A surface that mixes exposed hydrocarbon with charges of both signs poses a double problem for a binder, which must cover the nonpolar patches without stripping water from a charge and leaving it unpaired. The site considered here, on the hydrogenase maturation factor HypA from Desulfovibrio, is such a surface, built from a helical stretch and neighbouring strands. The binder is an antibody Fv, numbered sequentially along each chain. All structures and outcomes come from computational prediction, not measurement, and real binding may differ.

The target sequence is: MHELALAQGMLDIATEELSRHNCKRLTLLRVNVGAMSGVVPECLDFAFSSLVQGTVHEGARLEIVKIPLKLKCICGEEFEADNGPFDLPACPKCGEVIGHRVLAGKEMQVDWIEGE

The starting design is: VH: DVQLQESGPSLVKPSQTLSLTCSVTGDSVSSDYWSWIRKFPGNRLEYMGYVYLEGLSFYNPSLKSRISITRDTSKNQYYLDLNSVTTEDTATYYCANRNAEYWGQGTLVTVSA VL: DIVLTQSPATLSVTPGNSVSLSCRASQSVSNYLHWYQQKSHESPRLLIKYASTLASGIPSRFSGSGSGTDFTLSINSVETEDFGMYFCQQHYSLPQTFGGGTKLEIK

The two are predicted to dock like this:
């Protein structure tokens, strides 16, 4: 499952960072997940919880920051969209629905790590 | 033995996207951290970021949302895209593994009108 | 970001003499400091990892010492092949950062 492999990768990044700082237990992991990343946040949260269960990291909080889709129309207008997978947003200035450039919303990034 | 090789254009115009490819041999792009590092005129080095398992990334905050590092496991390659370049992005670009134990040969990219 | 300050900027030395290059960090990096050599028209080469561990294939005249904020690269009996740029890098906190470099010139 894609979300399980992602959760493992996030844990790898977090535990390597923690070990350099002599921390033994992860307490908070914050990740940025774009609207067009293909990741289902609820599935990612479940996968993460499953991976830390029974480990020293049990109870660690996964904070998922959803990054909205940000587009630039060919007319130059930049706008945000709150879209499902099949909706094509119209430019609020000119009405065009095709040819928008994605400025944000594809992220899959580790943002913040806390431990003790 | 791990070998890294950069490829891409040597000249890019301001406001365009700089796109580079790193071809990896002797290791799998899917199994490690793979980095981009650049060296400016005047010998200043900057760590740009990496890509890891499943496309997870870390980017230097100095590059904000201009940078994207991606991979293609079927080609055993990873990529740098740097948007909205200026002349200040002129540098030699290196690919490297996560601890910079192995470096590519570097490719000079000049941003000029 | 952790700032690494290298000194001197340029060091001229007669072959056969020994030298020491300094790298100072703006905050502790423990032992997560690496040293690189870069000769003209070449890629950087790892010399020392984790402050004091000699990288594979590097001559024993190179050594590293220090921890926390103060680090030293030493070259015992400098050879003509040793001239070039030397960089330190911290690998303690993201983003990794590099020092500004020391140029070693053969007098």
């Amino acid at each position: 499952m894609h979300e399980l492999a992602l959760a493992q990768g996030m844990l790898d990044i977090a535990t390597e960072e923690l070990s350099r700082h002599n921390c033994k237990r992860l307490t908070l992991l914050r990740v940025n997940v774009g609207a067009m990343s293909g990741v289902v946040p609820e599935c990612l949260d479940f996968a993460f919880s499953s991976l830390v269960q029974g480990t020293v990291h049990e109870g660690a909080r996964l904070e998922i920051v959803k990054i909205p889709l940000k587009l630039k129309c060919i007319c130059g207008e930049e706008f945000e969209a709150d879209n499902g997978p099949f909706d094509l947003p119209a430019c609020p200035k000119c009405g065009e629905v095709i040819g928008h450039r994605v400025l944000a919303g594809k992220e899959m990034q580790v943002d913040w790590i806390e431990g003790e | 033995d791990v070998q890294l090789q950069e490829s891409g254009p040597s000249l890019v115009k301001p406001s365009q996207t700089l796109s580079l490819t790193c071809s990896v041999t002797g290791d799998s792009v899917s199994s490690d951290y793979w980095s981009w590092i650049r060296k400016f005129p005047g010998n200043r080095l900057e760590y740009m970021g990496y890509v890891y398992l499943e496309g997870l990334s870390f980017y230097n905050p100095s590059l904000k949302s201009r940078i994207s590092i991606t991979r293609d496991t079927s080609k055993n390659q990873y990529y740098l895209d740097l948007n909205s370049v200026t002349t200040e992005d002129t540098a030699t670009y290196y690919c490297a593994n996560r601890n910079a134990e192995y470096w590519g040969q570097g490719t000079l990219v000049t941003v000029s009108a | 970001d952790i700032v690494l300050t290298q000194s001197p900027a340029t060091l001229s030395v007669t072959p056969g003499n020994s030298v020491s290059l300094s790298c100072r960090a703006s905050q502790s990096v423990s032992n997560y400091l690496h040293w690189y050599q870069q000769k003209s028209h070449e890629s950087p080469r790892l010399l020392i990892k984790y402050a004091s561990t000699l990288a594979s294939g590097i001559p024993s005249r190179f050594s590293g010492s220090g921890s926390g904020t103060d680090f030293t690269l030493s070259i015992n009996s400098v050879e003509t092949e040793d001239f070039g740029m030397y960089f330190c890098q911290q690998h303690y906190s993201l983003p990794q950062t590099f020092g500004g470099g020391t140029k070693l010139e053969i007098k």

At the outset, heavy CDR-H2 lies along the target's helix from His2 to Ile13 and reaches the strand at Met108 and Gln109. The light chain meets the target farther along, at Arg20 and His21. Each step modifies the best design so far and is judged against it.

The first step is heavy Y52T + light Y32H. Heavy Tyr52 rests on the target's Gly9, Asp12 and Ile13 and hydrogen-bonds to Asp12, while light Tyr32 lies against Arg20. The variant is predicted to be a far worse binder than the starting design, and it has no reliable pose. Threonine is probably too short to replace the ring and its distal hydroxyl, though either change could be responsible.

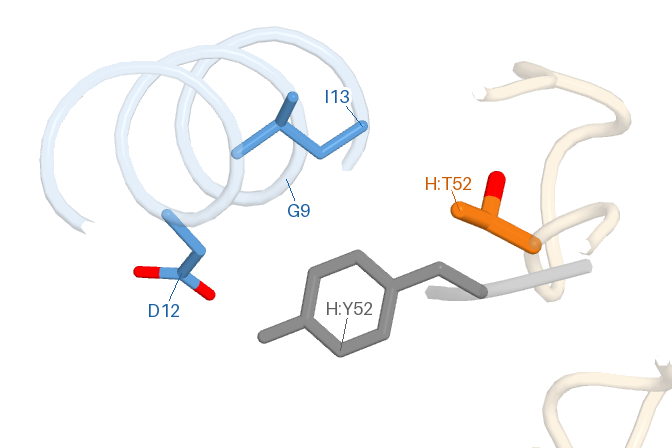
Heavy Y52T beside the target's Gly9, Asp12 and Ile13, with the old side chain gray, the new one orange and target residues blue. Here and below, any dashes link polar atoms that lie close in one sampled model; the discussion ignores those that don't recur across predictions.

In heavy E54V + L56Q, Glu54 starts out hydrogen-bonded to the target's His2 and touching Ala5 and Leu6, and Leu56 sits among Leu6, Gly9, Met10, Ile13 and Met108. If the pair is introduced, the predicted result is severe impairment. No dependable complex emerges. Valine cannot keep the hydrogen bond and glutamine brings an amide into nonpolar surroundings, so both are plausible causes.

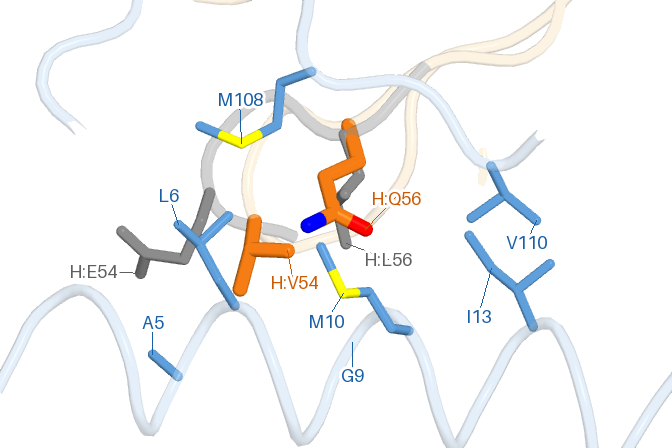
Heavy E54V + L56Q overlaid on the earlier pose, near the target's Ala5, Leu6, Met10, Ile13 and Met108.

Heavy Y59S + R98Y replaces a tyrosine lying on the target's Gln109 and an arginine salt-bridged to Glu16. The combination is computed to enhance affinity and is carried forward. Ser59 only grazes Gln109, and Tyr98 makes slight contact with Glu16 and Arg20. These sparse contacts do not explain the gain, and neither change can be credited separately.

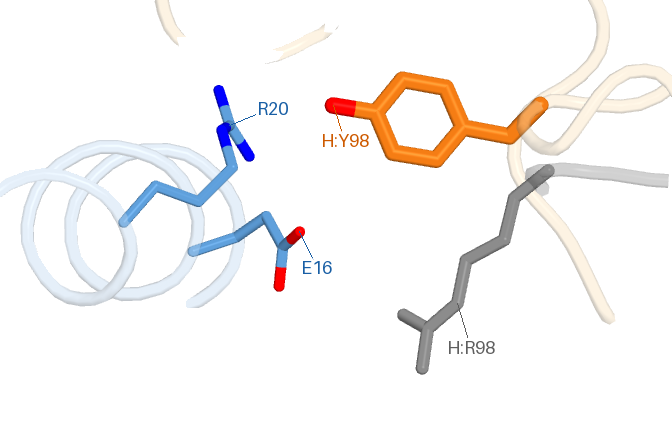
Heavy R98Y with the target's Glu16 and Arg20.

Next comes heavy N99D + light Y92H. Heavy Asn99 has no consistent target contact, whereas light Tyr92 packs against Arg20 and His21, bonds to both through its backbone and forms a further hydrogen bond with His21. The pair is predicted to preserve binding at about the same level and is not adopted. Asp99 likewise finds no steady partner. His92 keeps the backbone bonds and the packing on His21, and a bond to the Arg20 backbone may offset its lost packing on that residue.

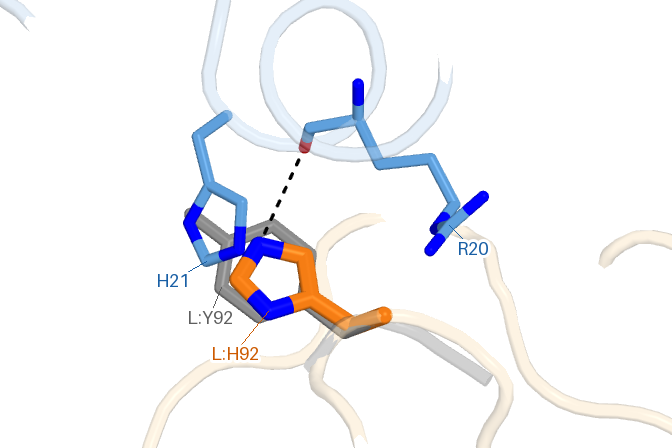
Light Y92H with the target's Arg20 and His21.

Light Y32W + Y92L alters both tyrosines that lie against the target's Arg20, the latter also bonded to His21. This variant is expected to be a worse binder than the best design so far. Both new side chains still pack on Arg20, and heavy Tyr98 gains a hydrogen bond to it, but Leu92 touches His21 without bonding to it. That loss, or the bulk of tryptophan, may account for the decline.

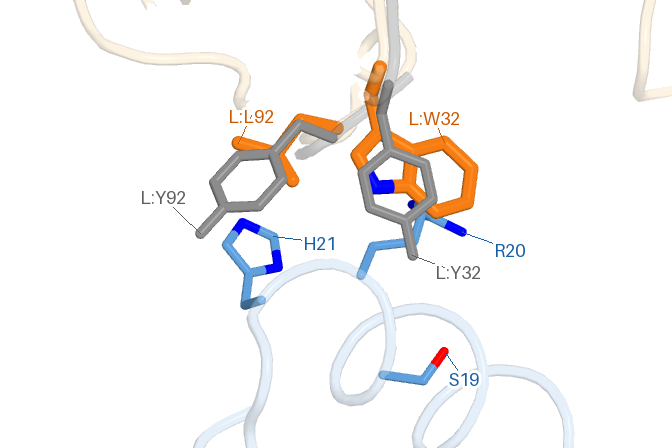
Light Y32W + Y92L near the target's Ser19, Arg20 and His21.

Light Y92H + S93D again exchanges the tyrosine on Arg20 and His21, now together with a serine hydrogen-bonded to the target's His21. The computed verdict is essentially no change, and the pair is set aside. His92 bonds to the Arg20 backbone and to His21, Asp93 takes over the serine's bond, and heavy Tyr98 bonds to Arg20. The polar network appears to be rearranged at little net cost.

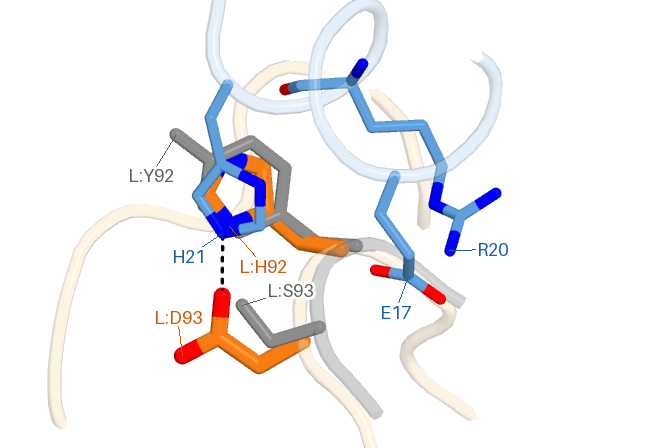
Light Y92H + S93D near the target's Glu17, Arg20 and His21.

Light H91S concerns a histidine whose backbone hydrogen-bonds to the target's Arg20. The change is predicted to reduce affinity sharply, with no trustworthy pose. Serine has the same backbone, so the contact alone does not explain this; the ring may support the loop's shape.

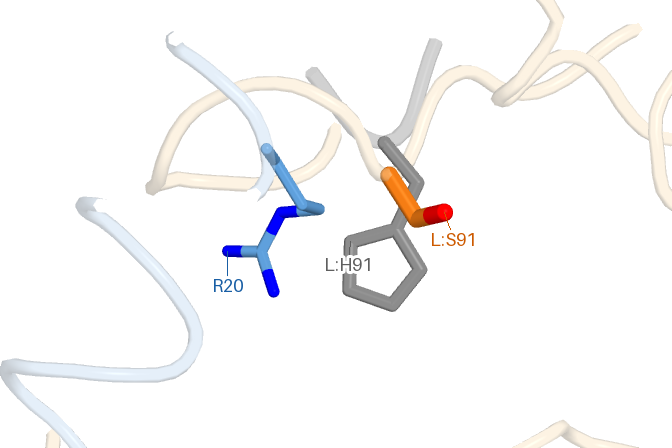
Light H91S beside the target's Arg20.

Heavy Y50I replaces a tyrosine that by now rests on the target's Ile13. It is expected to loosen binding greatly, and the complex can no longer be placed with confidence. Although isoleucine is hydrophobic, its shorter, branched side chain probably cannot fill the space of a flat ring.

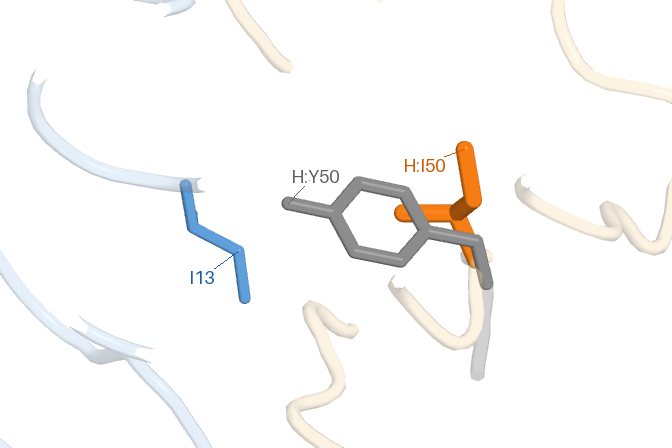
Heavy Y50I overlaid on the earlier pose, beside the target's Ile13.

Light S93D is then made alone, at the serine bonded to the target's His21. The variant is predicted to be a far worse binder and yields no credible pose. An added negative charge near the target's Glu17 could be unfavourable, but the same change was tolerated alongside Y92H, so any penalty depends on context.

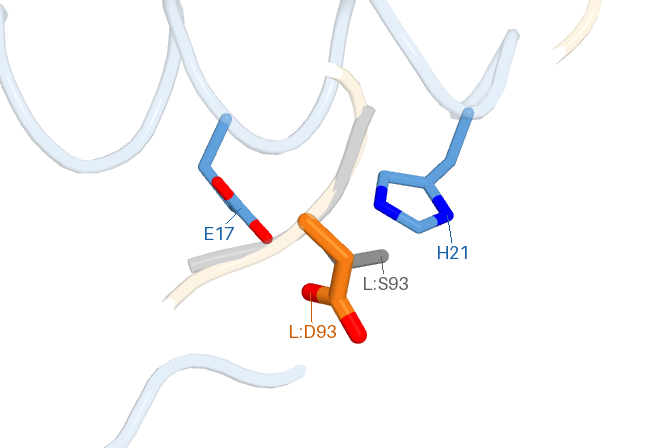
Light S93D overlaid on the earlier pose, near the target's Glu17 and His21.

Heavy L53R + light Y32R puts arginines in place of a leucine on the target's Gly9 and a tyrosine on Arg20. The modelled result is impaired binding. Heavy Arg53 packs on Gln8 and Gly9 and forms a salt bridge with Asp12, but light Arg32 sits close to the equally positive Arg20. Repulsion and lost ring packing plausibly outweigh the new ion pair.

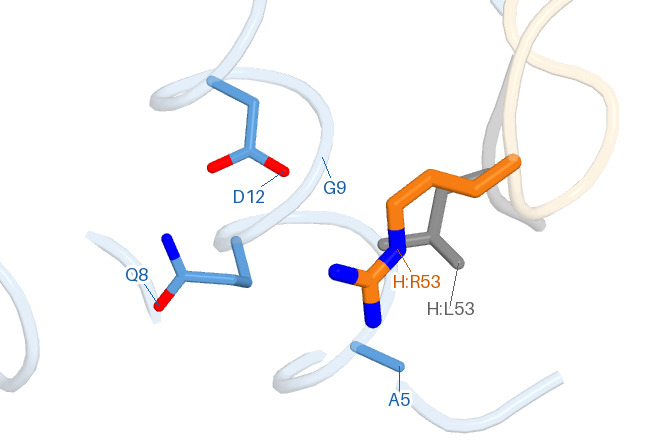
Heavy L53R with the target's Ala5, Gln8, Gly9 and Asp12.

Heavy L56T changes only the leucine nestled among the target's Leu6, Gly9, Met10, Ile13 and Met108. It is computed to reduce affinity greatly, leaving the pose undetermined. Like the earlier glutamine, threonine is more polar than leucine, which suggests that this pocket needs a well-fitting hydrocarbon side chain.

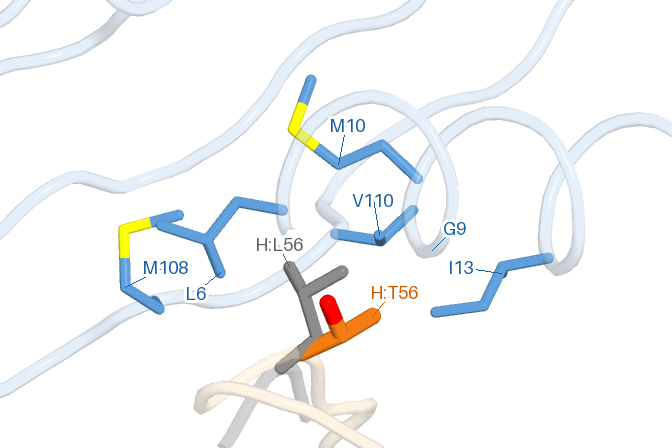
Heavy L56T overlaid on the earlier pose, among the target's Leu6, Gly9, Met10, Ile13, Met108 and Val110.

Light H91A returns to the histidine whose backbone bonds to the target's Arg20. This change is predicted to loosen binding drastically, again without a reliable pose. Since small polar and small nonpolar replacements fare alike, the size or shape of the ring probably matters.

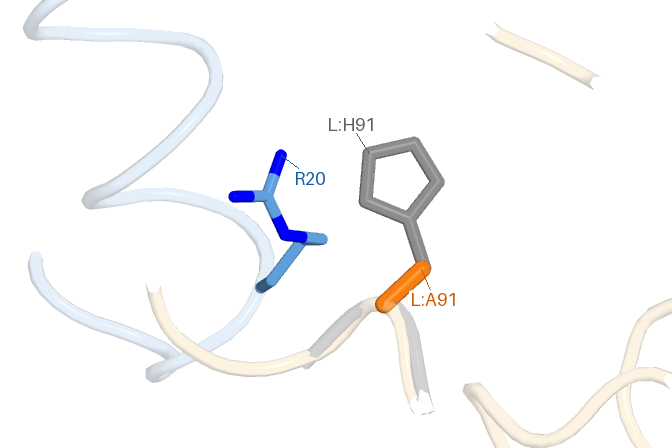
Light H91A overlaid on the earlier pose, beside the target's Arg20.

Heavy Y33R + light S93D replaces a tyrosine on the target's Ile13 and the serine bonded to His21. The variant is predicted to be a better binder than the best design so far, and both changes are retained. Arg33 still packs on Ile13 and adds a salt bridge to Glu16, Asp93 bonds to His21, and heavy Leu56 now also touches Val110. Because S93D alone fared so poorly on the same background, the arginine makes the difference, probably by offering a hydrocarbon stem to the isoleucine and a positive tip to the glutamate.

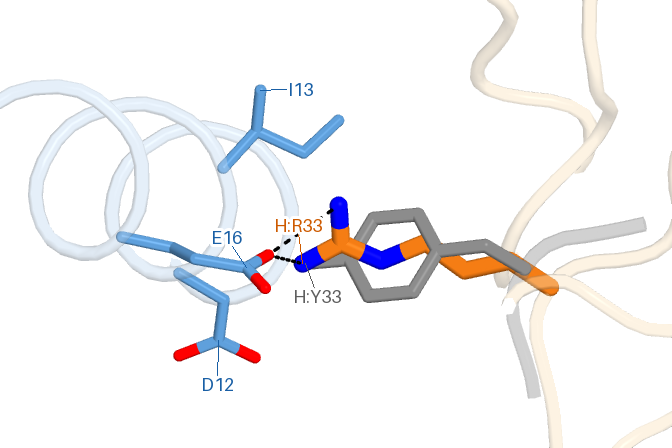
Heavy Y33R with the target's Asp12, Ile13 and Glu16.

Light Y92H is now made by itself, in a design where Tyr92 simply packs against the target's Arg20 and His21. Here the predicted verdict is impairment. His92 touches His21 and bonds to it through the backbone, but leaves Arg20. In the earlier neutral pairs it bonded to the Arg20 backbone, and without that compensation the lost packing may tell.

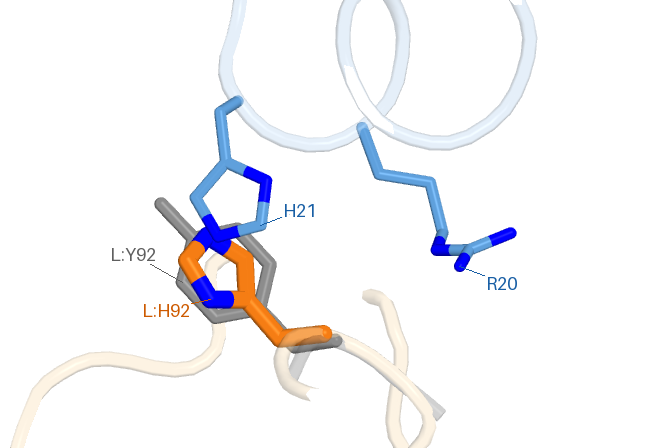
Light Y92H beside the target's Arg20 and His21.

Heavy S57L alters a residue that pairs, backbone to backbone, with the target's Met108 and Val110. The change is expected to reduce affinity. The pairing survives, Leu57 packs on Gln109, and heavy Ser59 bonds to that glutamine. However, heavy Leu53 leaves Gly9, heavy Glu54 loses its packing on His2 and Ala5, and light Asp93 approaches the like-charged Glu17. The larger side chain seems to shift the binder, gaining on the strand at the helix's expense.

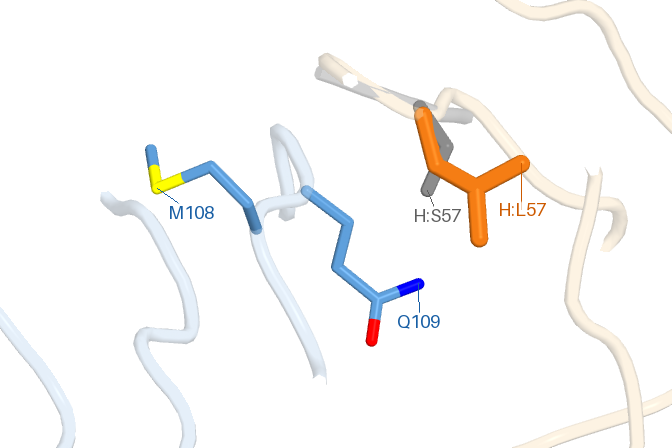
Heavy S57L with the target's Met108 and Gln109.

Heavy Y52L + S59A replaces the tyrosine that covers the target's Gly9 and Ile13 and bonds to Asp12, along with a serine that skims Gln109. The pair is computed to loosen binding markedly. Leu52 keeps the packing but not the bond, and Ala59 still only brushes Gln109. Heavy Gly55, Ile67 and Ser68 gain bonds to the target's Met108, Gln109 and Glu107, respectively, while heavy Leu53 and Glu54 lose hold of Gly9 and His2. As with threonine at position 52, the missing tyrosine hydroxyl is a likely cause, although neither replacement was tested alone.

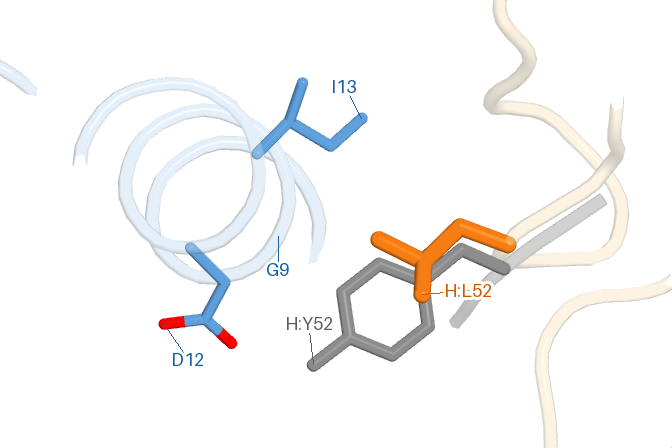
Heavy Y52L with the target's Gly9, Asp12 and Ile13.

Heavy F58L exchanges a phenylalanine that makes only glancing contact with the target's Val110. The variant is predicted to be a better binder and is carried forward. Leu58 packs properly on Val110, heavy Lys64 gains a salt bridge to Asp111, heavy Tyr98 bonds to Glu16, and light His91 packs on Arg20, although light Asp93 loses its bond to His21. The smaller side chain may let the binder settle more closely.

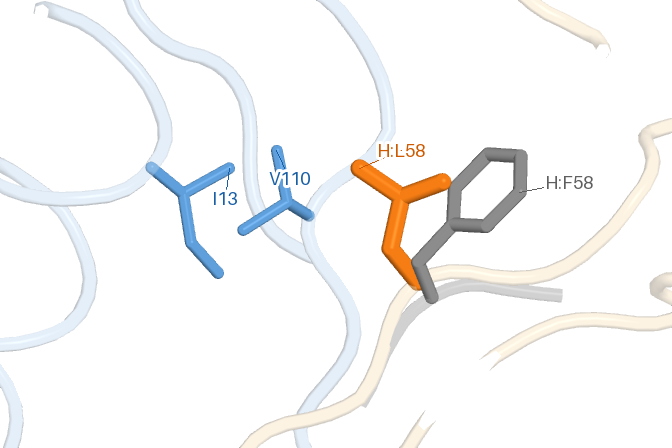
Heavy F58L with the target's Ile13 and Val110.

Light Y92N + D93L replaces the tyrosine on the target's Arg20 and His21 and an aspartate now only grazing His21. The predicted outcome is severe impairment. Leu93 packs on His21 and heavy Ile67 gains a backbone bond to Gln109, but Asn92 scarcely reaches Arg20. Loss of the aromatic cover is a plausible cause, though the two changes are not separated.

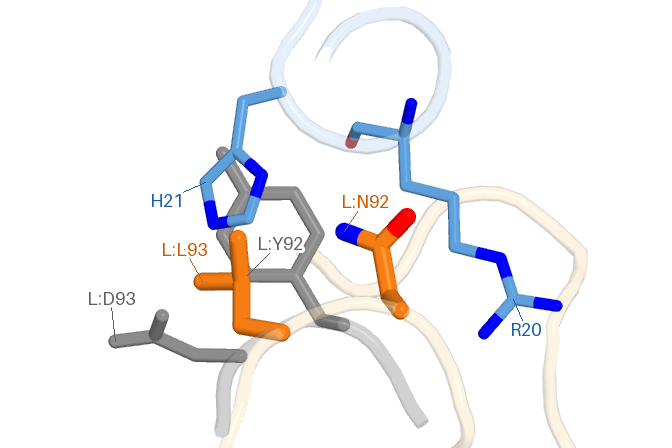
Light Y92N + D93L with the target's Arg20 and His21.

The best design overall carries heavy Y33R + F58L + Y59S + R98Y and light S93D. It is predicted to bind far better than the starting design, with moderate confidence in the modelled interface.

Its sequence is: VH: DVQLQESGPSLVKPSQTLSLTCSVTGDSVSSDRWSWIRKFPGNRLEYMGYVYLEGLSLSNPSLKSRISITRDTSKNQYYLDLNSVTTEDTATYYCANYNAEYWGQGTLVTVSA VL: DIVLTQSPATLSVTPGNSVSLSCRASQSVSNYLHWYQQKSHESPRLLIKYASTLASGIPSRFSGSGSGTDFTLSINSVETEDFGMYFCQQHYDLPQTFGGGTKLEIK

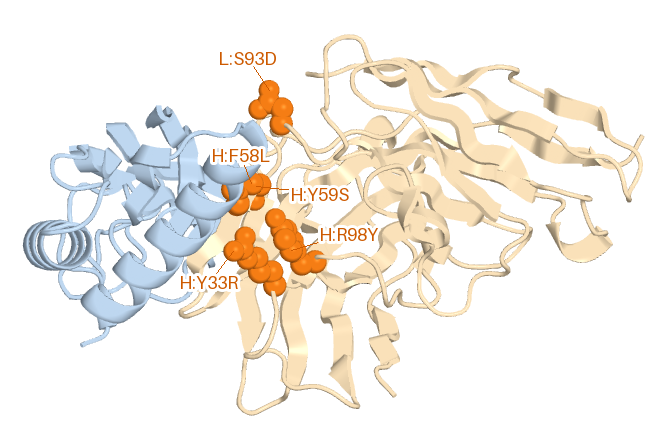
The whole final complex, with the target pale blue, the binder pale orange and side chains that differ from the start as orange spheres.

For this target, the predictions favour an interface centred on heavy CDR-H2. Leucine at heavy 56 fills the nonpolar pocket between helix and strand, and leucine at 58 covers the target's Val110. Tyrosines at heavy 50 and 52 rest on Ile13, the latter also bonding to Asp12, and a small serine at 57 pairs its backbone with the strand. Around this core, the favoured design places complementary polar groups: heavy Glu54 at the target's His2, heavy Arg33 and Tyr98 at Glu16, and heavy Lys64 at Asp111. At the target's Arg20 and His21, it keeps the rings of light Tyr32, His91 and Tyr92.

The predictions argue against polar residues at heavy 56, extra bulk at heavy 57, smaller replacements for the rings at heavy 50 and 52 or light 91, and a positive charge facing Arg20. Aspartate at light 93 is tolerated only in combination with certain other changes. New contacts along the strand do not appear to repay a weakened hold on the helix.